# Design review: a minibinder against a Flavobacteriaceae FMN-binding protein

The starting design was a 94-residue minibinder that laid two helices against its target, a pyridoxamine 5'-phosphate oxidase Alr4036 family FMN-binding domain-containing protein from Flavobacteriaceae. Every structure and every effect on binding described here was computed, not measured.

Target sequence: MPDIIFSSIIRDLKAALTTRDHSFRYFTLATTDNYGIPKIRTMVLRGADNNLNITIYTDKRSSKISHIAKQNRVSLLFFDPERLVQVSIQAKAKIEEDDQTLKNIWENIPQKSKKDYTTKFAPGSEIQKPEAVDYLENKHYFSAITFVPESIEYLRLKKPNHMRVLFKKKNSNWNGNYLVP

Starting design: GDEEVEKTSKKLFRALFAAFDTSKDAVQAEFNKAVKAIREAGEAAGGNNPEEVQAAIDAADDVKDIKHKAVIKAYNAGEDLLLDTYDESMELLS

Predicted structure:
Amino acid sequence: MPDIIFSSIIRDLKAALTTRDHSFRYFTLATTDNYGIPKIRTMVLRGADNNLNITIYTDKRSSKISHIAKQNRVSLLFFDPERLVQVSIQAKAKIEEDDQTLKNIWENIPQKSKKDYTTKFAPGSEIQKPEAVDYLENKHYFSAITFVPESIEYLRLKKPNHMRVLFKKKNSNWNGNYLVP
Amino acid sequence: GDEEVEKTSKKLFRALFAAFDTSKDAVQAEFNKAVKAIREAGEAAGGNNPEEVQAAIDAADDVKDIKHKAVIKAYNAGEDLLLDTYDESMELLS
Repeated sequence: MPDIIFSSIIRDLKAALTTRDHSFRYFTLATTDNYGIPKIRTMVLRGADNNLNITIYTDKRSSKISHIAKQNRVSLLFFDPERLVQVSIQAKAKIEEDDQTLKNIWENIPQKSKKDYTTKFAPGSEIQKPEAVDYLENKHYFSAITFVPESIEYLRLKKPNHMRVLFKKKNSNWNGNYLVP
Repeated sequence: GDEEVEKTSKKLFRALFAAFDTSKDAVQAEFNKAVKAIREAGEAAGGNNPEEVQAAIDAADDVKDIKHKAVIKAYNAGEDLLLDTYDESMELLS
């Protein structure tokens, strides 16, 4: 059954890419700051493939970029409160550095979403009120991050038996083992 | 035995996955076709109606989202049934 569970995770993530209210559309990303302190924030799922490589978009000036640049091991957490399914991923983050790849992604982002990457000052900069944000017309700080999983833990709370499965990669294949929930 | 229950369960889940994949692809294809038709109608009307074209695309996107949600609901119900059936079959063999 673990191989079936792995296939279901892929489908959950792909459904989240096409459906606005899917619970896996938003997930928690944990990074380690420059002092070893864990930092978390909600991210929007932008891509997922059949090996659970996961993509987000961000501003290159954001603190998560500096955290990942120094130490690239991260954790991702997805939760569906209706099914009581949790997917926890340990991953290495890879910041996209190819300018043509970034340009191609940027040109295909909806215009209304582009504004988030054009603020005059970096995310986290202090402002006096929400409407005091200045936006640049001809410059953006768009970046993309791919997370490459090293392990995946699935937890489903159900009767009569909860299911907990740990997937680890061996020779390009994912092997799953049941754990005590 | 346990091996037959496992084999049958995997076959049923693979059928569920195929039904989900097919239904999801069909909904996406319907949307893509609708967007193409909307853009062509806008061009045929002179190309000076971008707000009306975008509003029609947004309405088609809402229909797509409703249909995707229905596909996911059916998939989740099927998944629950197959997990329950698997657990019951394994319990009867124990």

Binder helix 1 followed the target's N-terminal helix. Its Phe13 and Phe17 covered target Ile4, with salt bridges on either side: from Lys10 and Arg14 to target Asp3, and from binder Asp21 to target Arg11. Helix 2 ran from the target loop around Thr19 and Arg20, past target Arg83, to target Arg156 and Lys158, meeting those basic residues with acidic side chains.

Each round applied one mutation to the baseline, the best design up to that point.

## 1. K33A

K33A, in helix 1, left predicted binding unchanged and was not kept. Neither lysine nor alanine made a lasting contact with the target, so the shorter side chain apparently had nothing to lose at the interface.

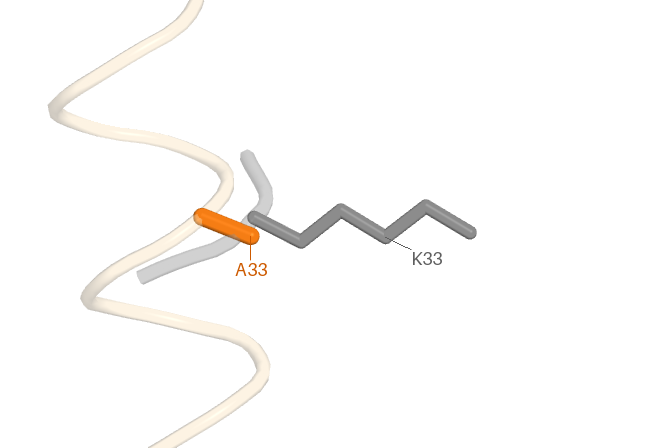
K33A is shown with the old side chain gray and the new one orange; target residues, blue in close-ups, are too distant to appear here. These views use one predicted model apiece and draw its polar contacts as dashes; the text counts only contacts that most of the models share.

## 2. K10R

The calculation was indifferent to K10R in helix 1, and Lys10 stayed. Arginine preserved the salt bridge to target Asp3 and the contact with target Ile4, as suits another long, positive side chain. Both position 10 and binder Glu6 stopped resting against target Met1, at no evident cost.

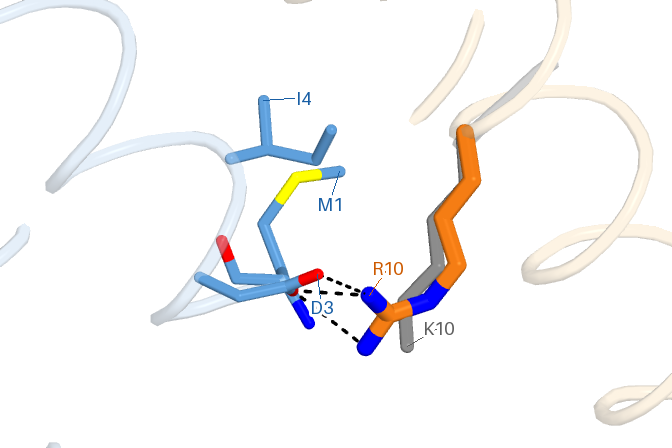
K10R is shown with target Met1, Asp3 and Ile4.

## 3. Y86F

With Y86F in helix 2, predicted binding held level, and the baseline stood. Either ring lay against target Met1, which suggests that the tyrosine hydroxyl added little to this contact.

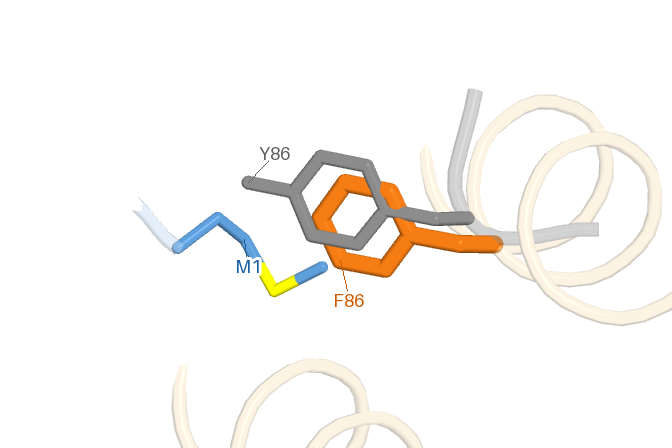
Y86F appears beside target Met1.

## 4. F20Q

F20Q, in helix 1, was neither favored nor disfavored by the calculation and was set aside. Phenylalanine had leaned on target Arg11, which glutamine only grazed. Binder Phe17 gained a backbone hydrogen bond to that arginine but lost contact with target Ser8, while binder Lys10 came away from target Met1. These changes may have offset one another, or each may have mattered little.

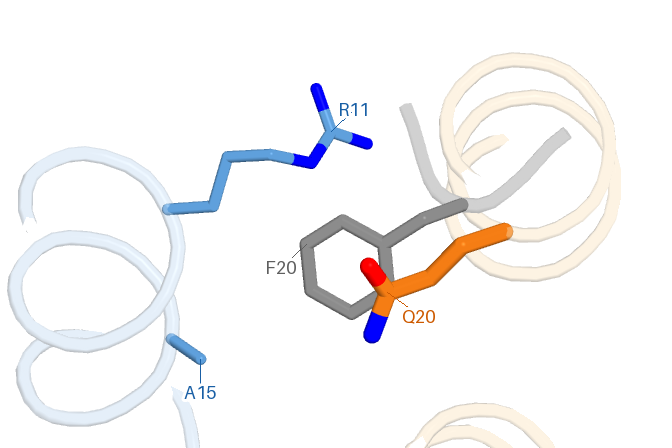
F20Q is drawn with target Arg11 and Ala15.

## 5. S9F

Predicted binding was unchanged by S9F in helix 1, so Ser9 remained. Serine had only brushed target Met1, and phenylalanine found no steady partner. The added hydrophobic surface therefore did not become part of the interface.

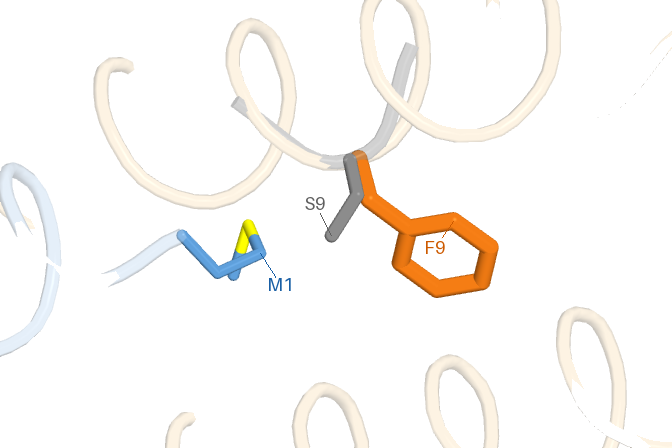
S9F is shown near target Met1.

## 6. F17K

The helix 1 mutation F17K was strongly disfavored by the calculation and was dropped. Phe17 had nestled among target Ile4, Ser7, Ser8 and Arg11, spanning successive helical turns. The lysine variant could not be placed reliably, leaving no new contacts to inspect. Plausibly, a flexible chain could not replace the broad ring, and its positive charge was unwelcome beside target Arg11.

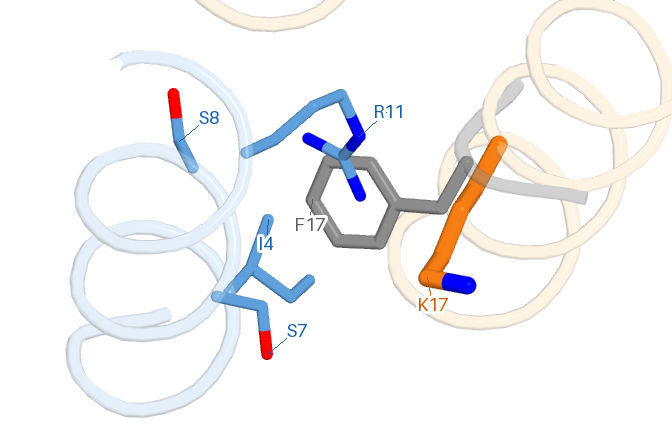
F17K appears with target Ile4, Ser7, Ser8 and Arg11.

## 7. D21Y

D21Y, also in helix 1, sharply reduced predicted binding, and the starting design remained the baseline. Binder Asp21 had formed a salt bridge with target Arg11, whereas the variant had no dependable bound arrangement. Tyrosine both removed the charge and added bulk, and either could have been responsible.

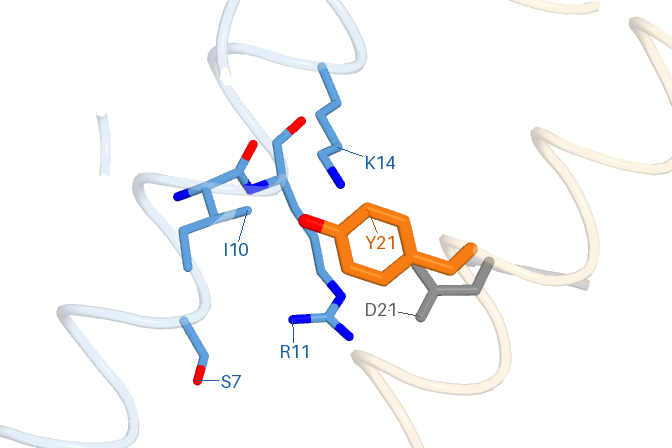
The D21Y variant is laid onto the baseline's pose, with target Ser7, Ile10, Arg11 and Lys14.

## 8. L83W

L83W, in helix 2, greatly improved predicted binding and became the new baseline. Leucine had rested against target Arg156 and Lys158. Tryptophan left the arginine, kept the lysine and reached target Met1, Ile5 and Met163. Its large indole ring probably suited this site because it could span hydrophobic side chains from both the target's N-terminus and a nearby strand.

Other contacts formed too: binder Ser9 with target Met1, binder Phe20 with target Ala15, and binder Tyr75 with target Arg11. Binder Glu6 lost its hydrogen bond to the target's Met1 backbone. Some of the benefit may thus have come from closer seating of both helices.

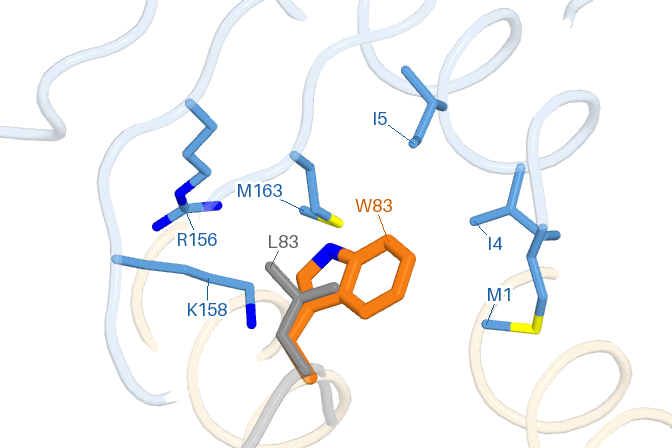
L83W is shown with target Met1, Ile4, Ile5, Arg156, Lys158 and Met163.

## 9. D21Y

Applied to the baseline carrying Trp83, D21Y was again heavily disfavored by the calculation and was discarded. It removed the aspartate that paired with target Arg11, and the binder's placement once more became uncertain. The added packing around Trp83 evidently could not compensate.

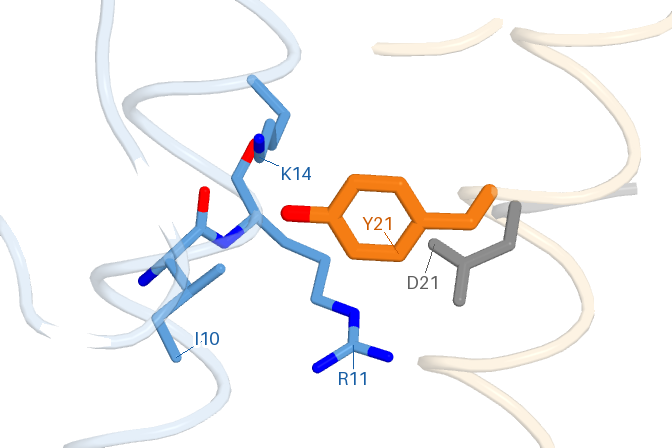
The D21Y variant is superimposed on the baseline's pose, with target Ile10, Arg11 and Lys14.

## 10. N76Y

The calculation favored N76Y in helix 2, and it joined L83W in the baseline. Asparagine had made only glancing contact with target Arg83. Tyrosine lay against target Arg83 and His22 and hydrogen-bonded to target Asp12 and His22, while binder Ile72 gained contact with target Thr18. The likely advantage was reach, with the ring crossing the gap and carrying a hydroxyl to polar partners.

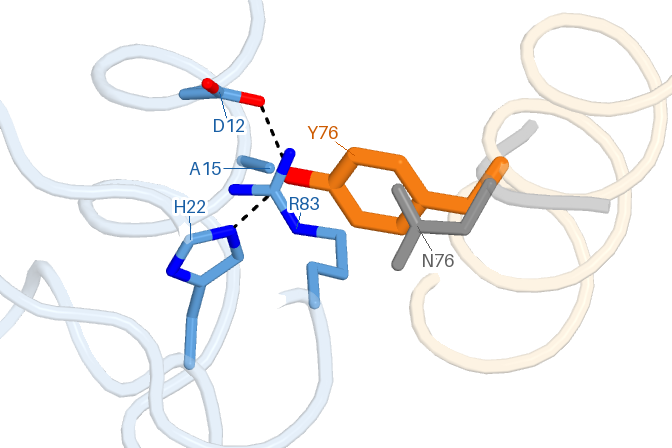
N76Y is drawn with target Asp12, Ala15, His22 and Arg83.

## 11. D80E

D80E, in helix 2, made no appreciable difference to predicted binding and was not carried forward. Aspartate had formed a salt bridge with target Arg156, but the longer glutamate held no consistent contact despite its identical charge. That bridge therefore seemed to contribute little.

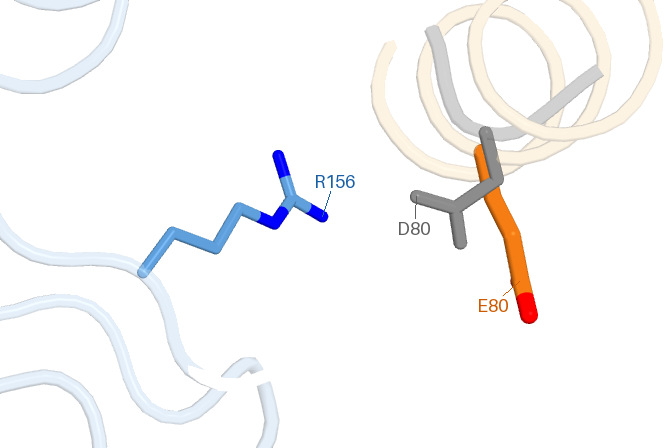
D80E appears with target Arg156.

## 12. I72D

Predicted binding was improved by I72D in helix 2, which entered the baseline alongside L83W+N76Y. Isoleucine had sat against target Ala15, Thr18 and Thr19. Aspartate exchanged that packing for a hydrogen bond to Thr19. On helix 1, binder Lys24 gained hydrogen bonds to both target threonines, and binder Phe20 reached target Lys14. Binder Tyr76 lost its packing against target His22 but kept the hydrogen bond.

Threonine offers a hydroxyl as well as a methyl group, and this patch may have been better served by polar partners. The new carboxylate may also have helped orient Lys24, although the target contacts alone did not establish that.

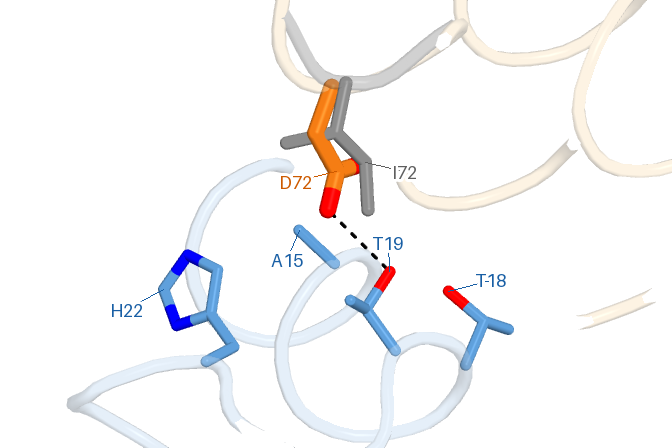
I72D is shown with target Ala15, Thr18, Thr19 and His22.

## 13. Y75F

Y75F, in helix 2, was neutral in the calculation, so Tyr75 was retained. Both rings rested on target Arg11, suggesting that the hydroxyl was dispensable. Nearby, binder Glu79 traded its salt bridge with target Arg156 for a hydrogen bond to target Ser8.

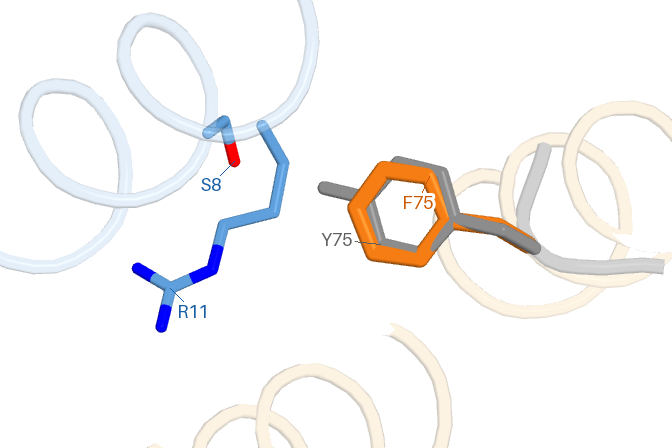
Y75F is drawn with target Ser8 and Arg11.

## 14. D65Y

After D65Y in helix 2, predicted binding was about the same, and the baseline was kept. Aspartate had lain against target Arg20 and hydrogen-bonded to its backbone. Tyrosine spread across target Thr19, Arg20 and Asp21 and hydrogen-bonded to the last of these instead, while binder Asp62 lost its salt bridge to target Arg20. The broader contact may simply have balanced those losses.

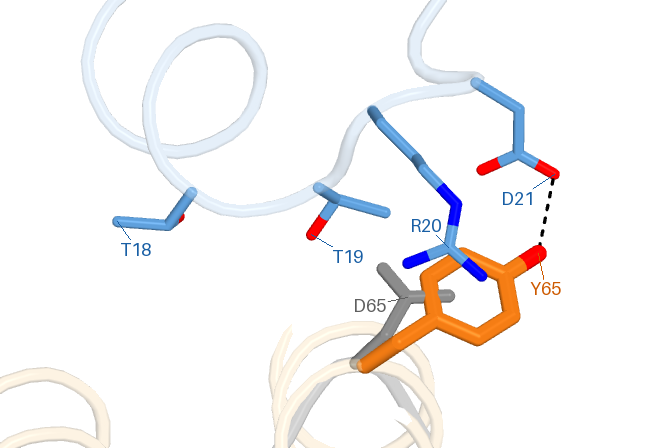
D65Y appears with target Thr18, Thr19, Arg20 and Asp21.

## 15. D65Q

D65Q, at the same position, left predicted binding unchanged and was not adopted. Glutamine reproduced the aspartate's contacts with target Arg20 and added a hydrogen bond to the backbone of target Thr18. The contacts did not explain why this bond brought no gain, but both substitutions suggested that position 65 needed no negative charge.

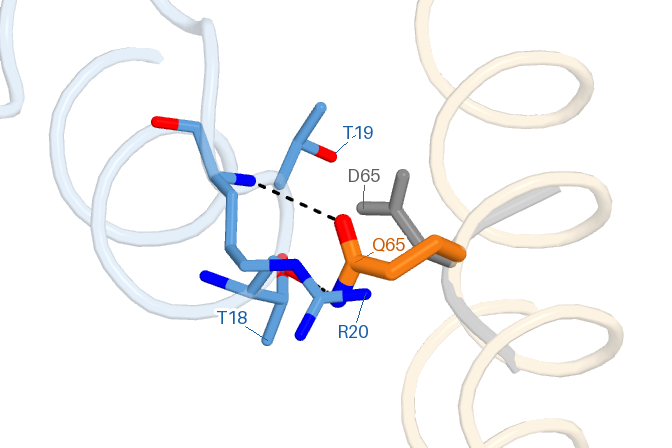
D65Q is shown with target Thr18, Thr19 and Arg20.

## The resulting design

The best design overall was the round 12 baseline, carrying I72D+N76Y+L83W. Its predicted binding was greatly improved over the start, and its interface was modelled with confidence.

Final design: GDEEVEKTSKKLFRALFAAFDTSKDAVQAEFNKAVKAIREAGEAAGGNNPEEVQAAIDAADDVKDIKHKAVDKAYYAGEDLLWDTYDESMELLS

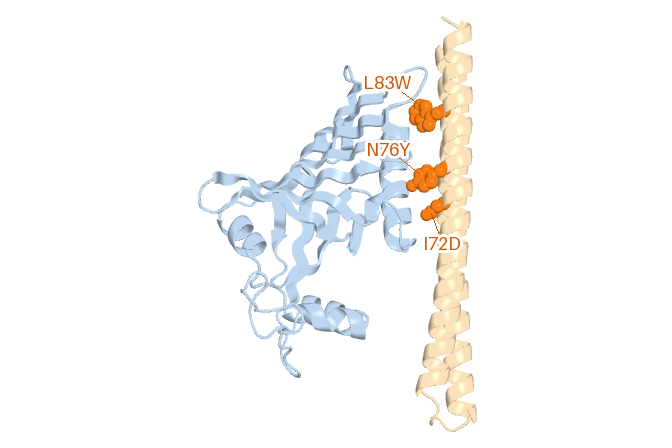
The whole final complex is shown with the target pale blue, the binder pale orange and the side chains changed by I72D+N76Y+L83W as orange spheres.

## What this target wants from a binder

On binder helix 1, the predictions favored keeping Phe17 against the target's N-terminal helix and Asp21 opposite target Arg11. In the final design, that aspartate also paired with target Lys14. Lysine at 17 and tyrosine at 21 were the substitutions to avoid. An aromatic ring and a small acid, respectively, appeared the safest choices, though only one alternative was tried at each position.

On helix 2, the largest predicted gain came from tryptophan at 83, a broad hydrophobic ring reaching target Met1, Ile5 and Met163. The calculation also favored tyrosine at 76, able both to rest on target Arg83 and to hydrogen-bond to target Asp12 and His22. At 72 it preferred a small polar aspartate to isoleucine beside target Thr19, with binder Lys24 engaging the same patch.

Binder positions 9, 10, 20, 33, 65, 75, 80 and 86 tolerated the mutations tried without predicted benefit, so extra bulk or another hydrogen bond was not enough in itself. Overall, the predictions favored a binder that preserved Phe17 and Asp21, placed large aromatic side chains at 76 and 83, and offered a polar partner at 72.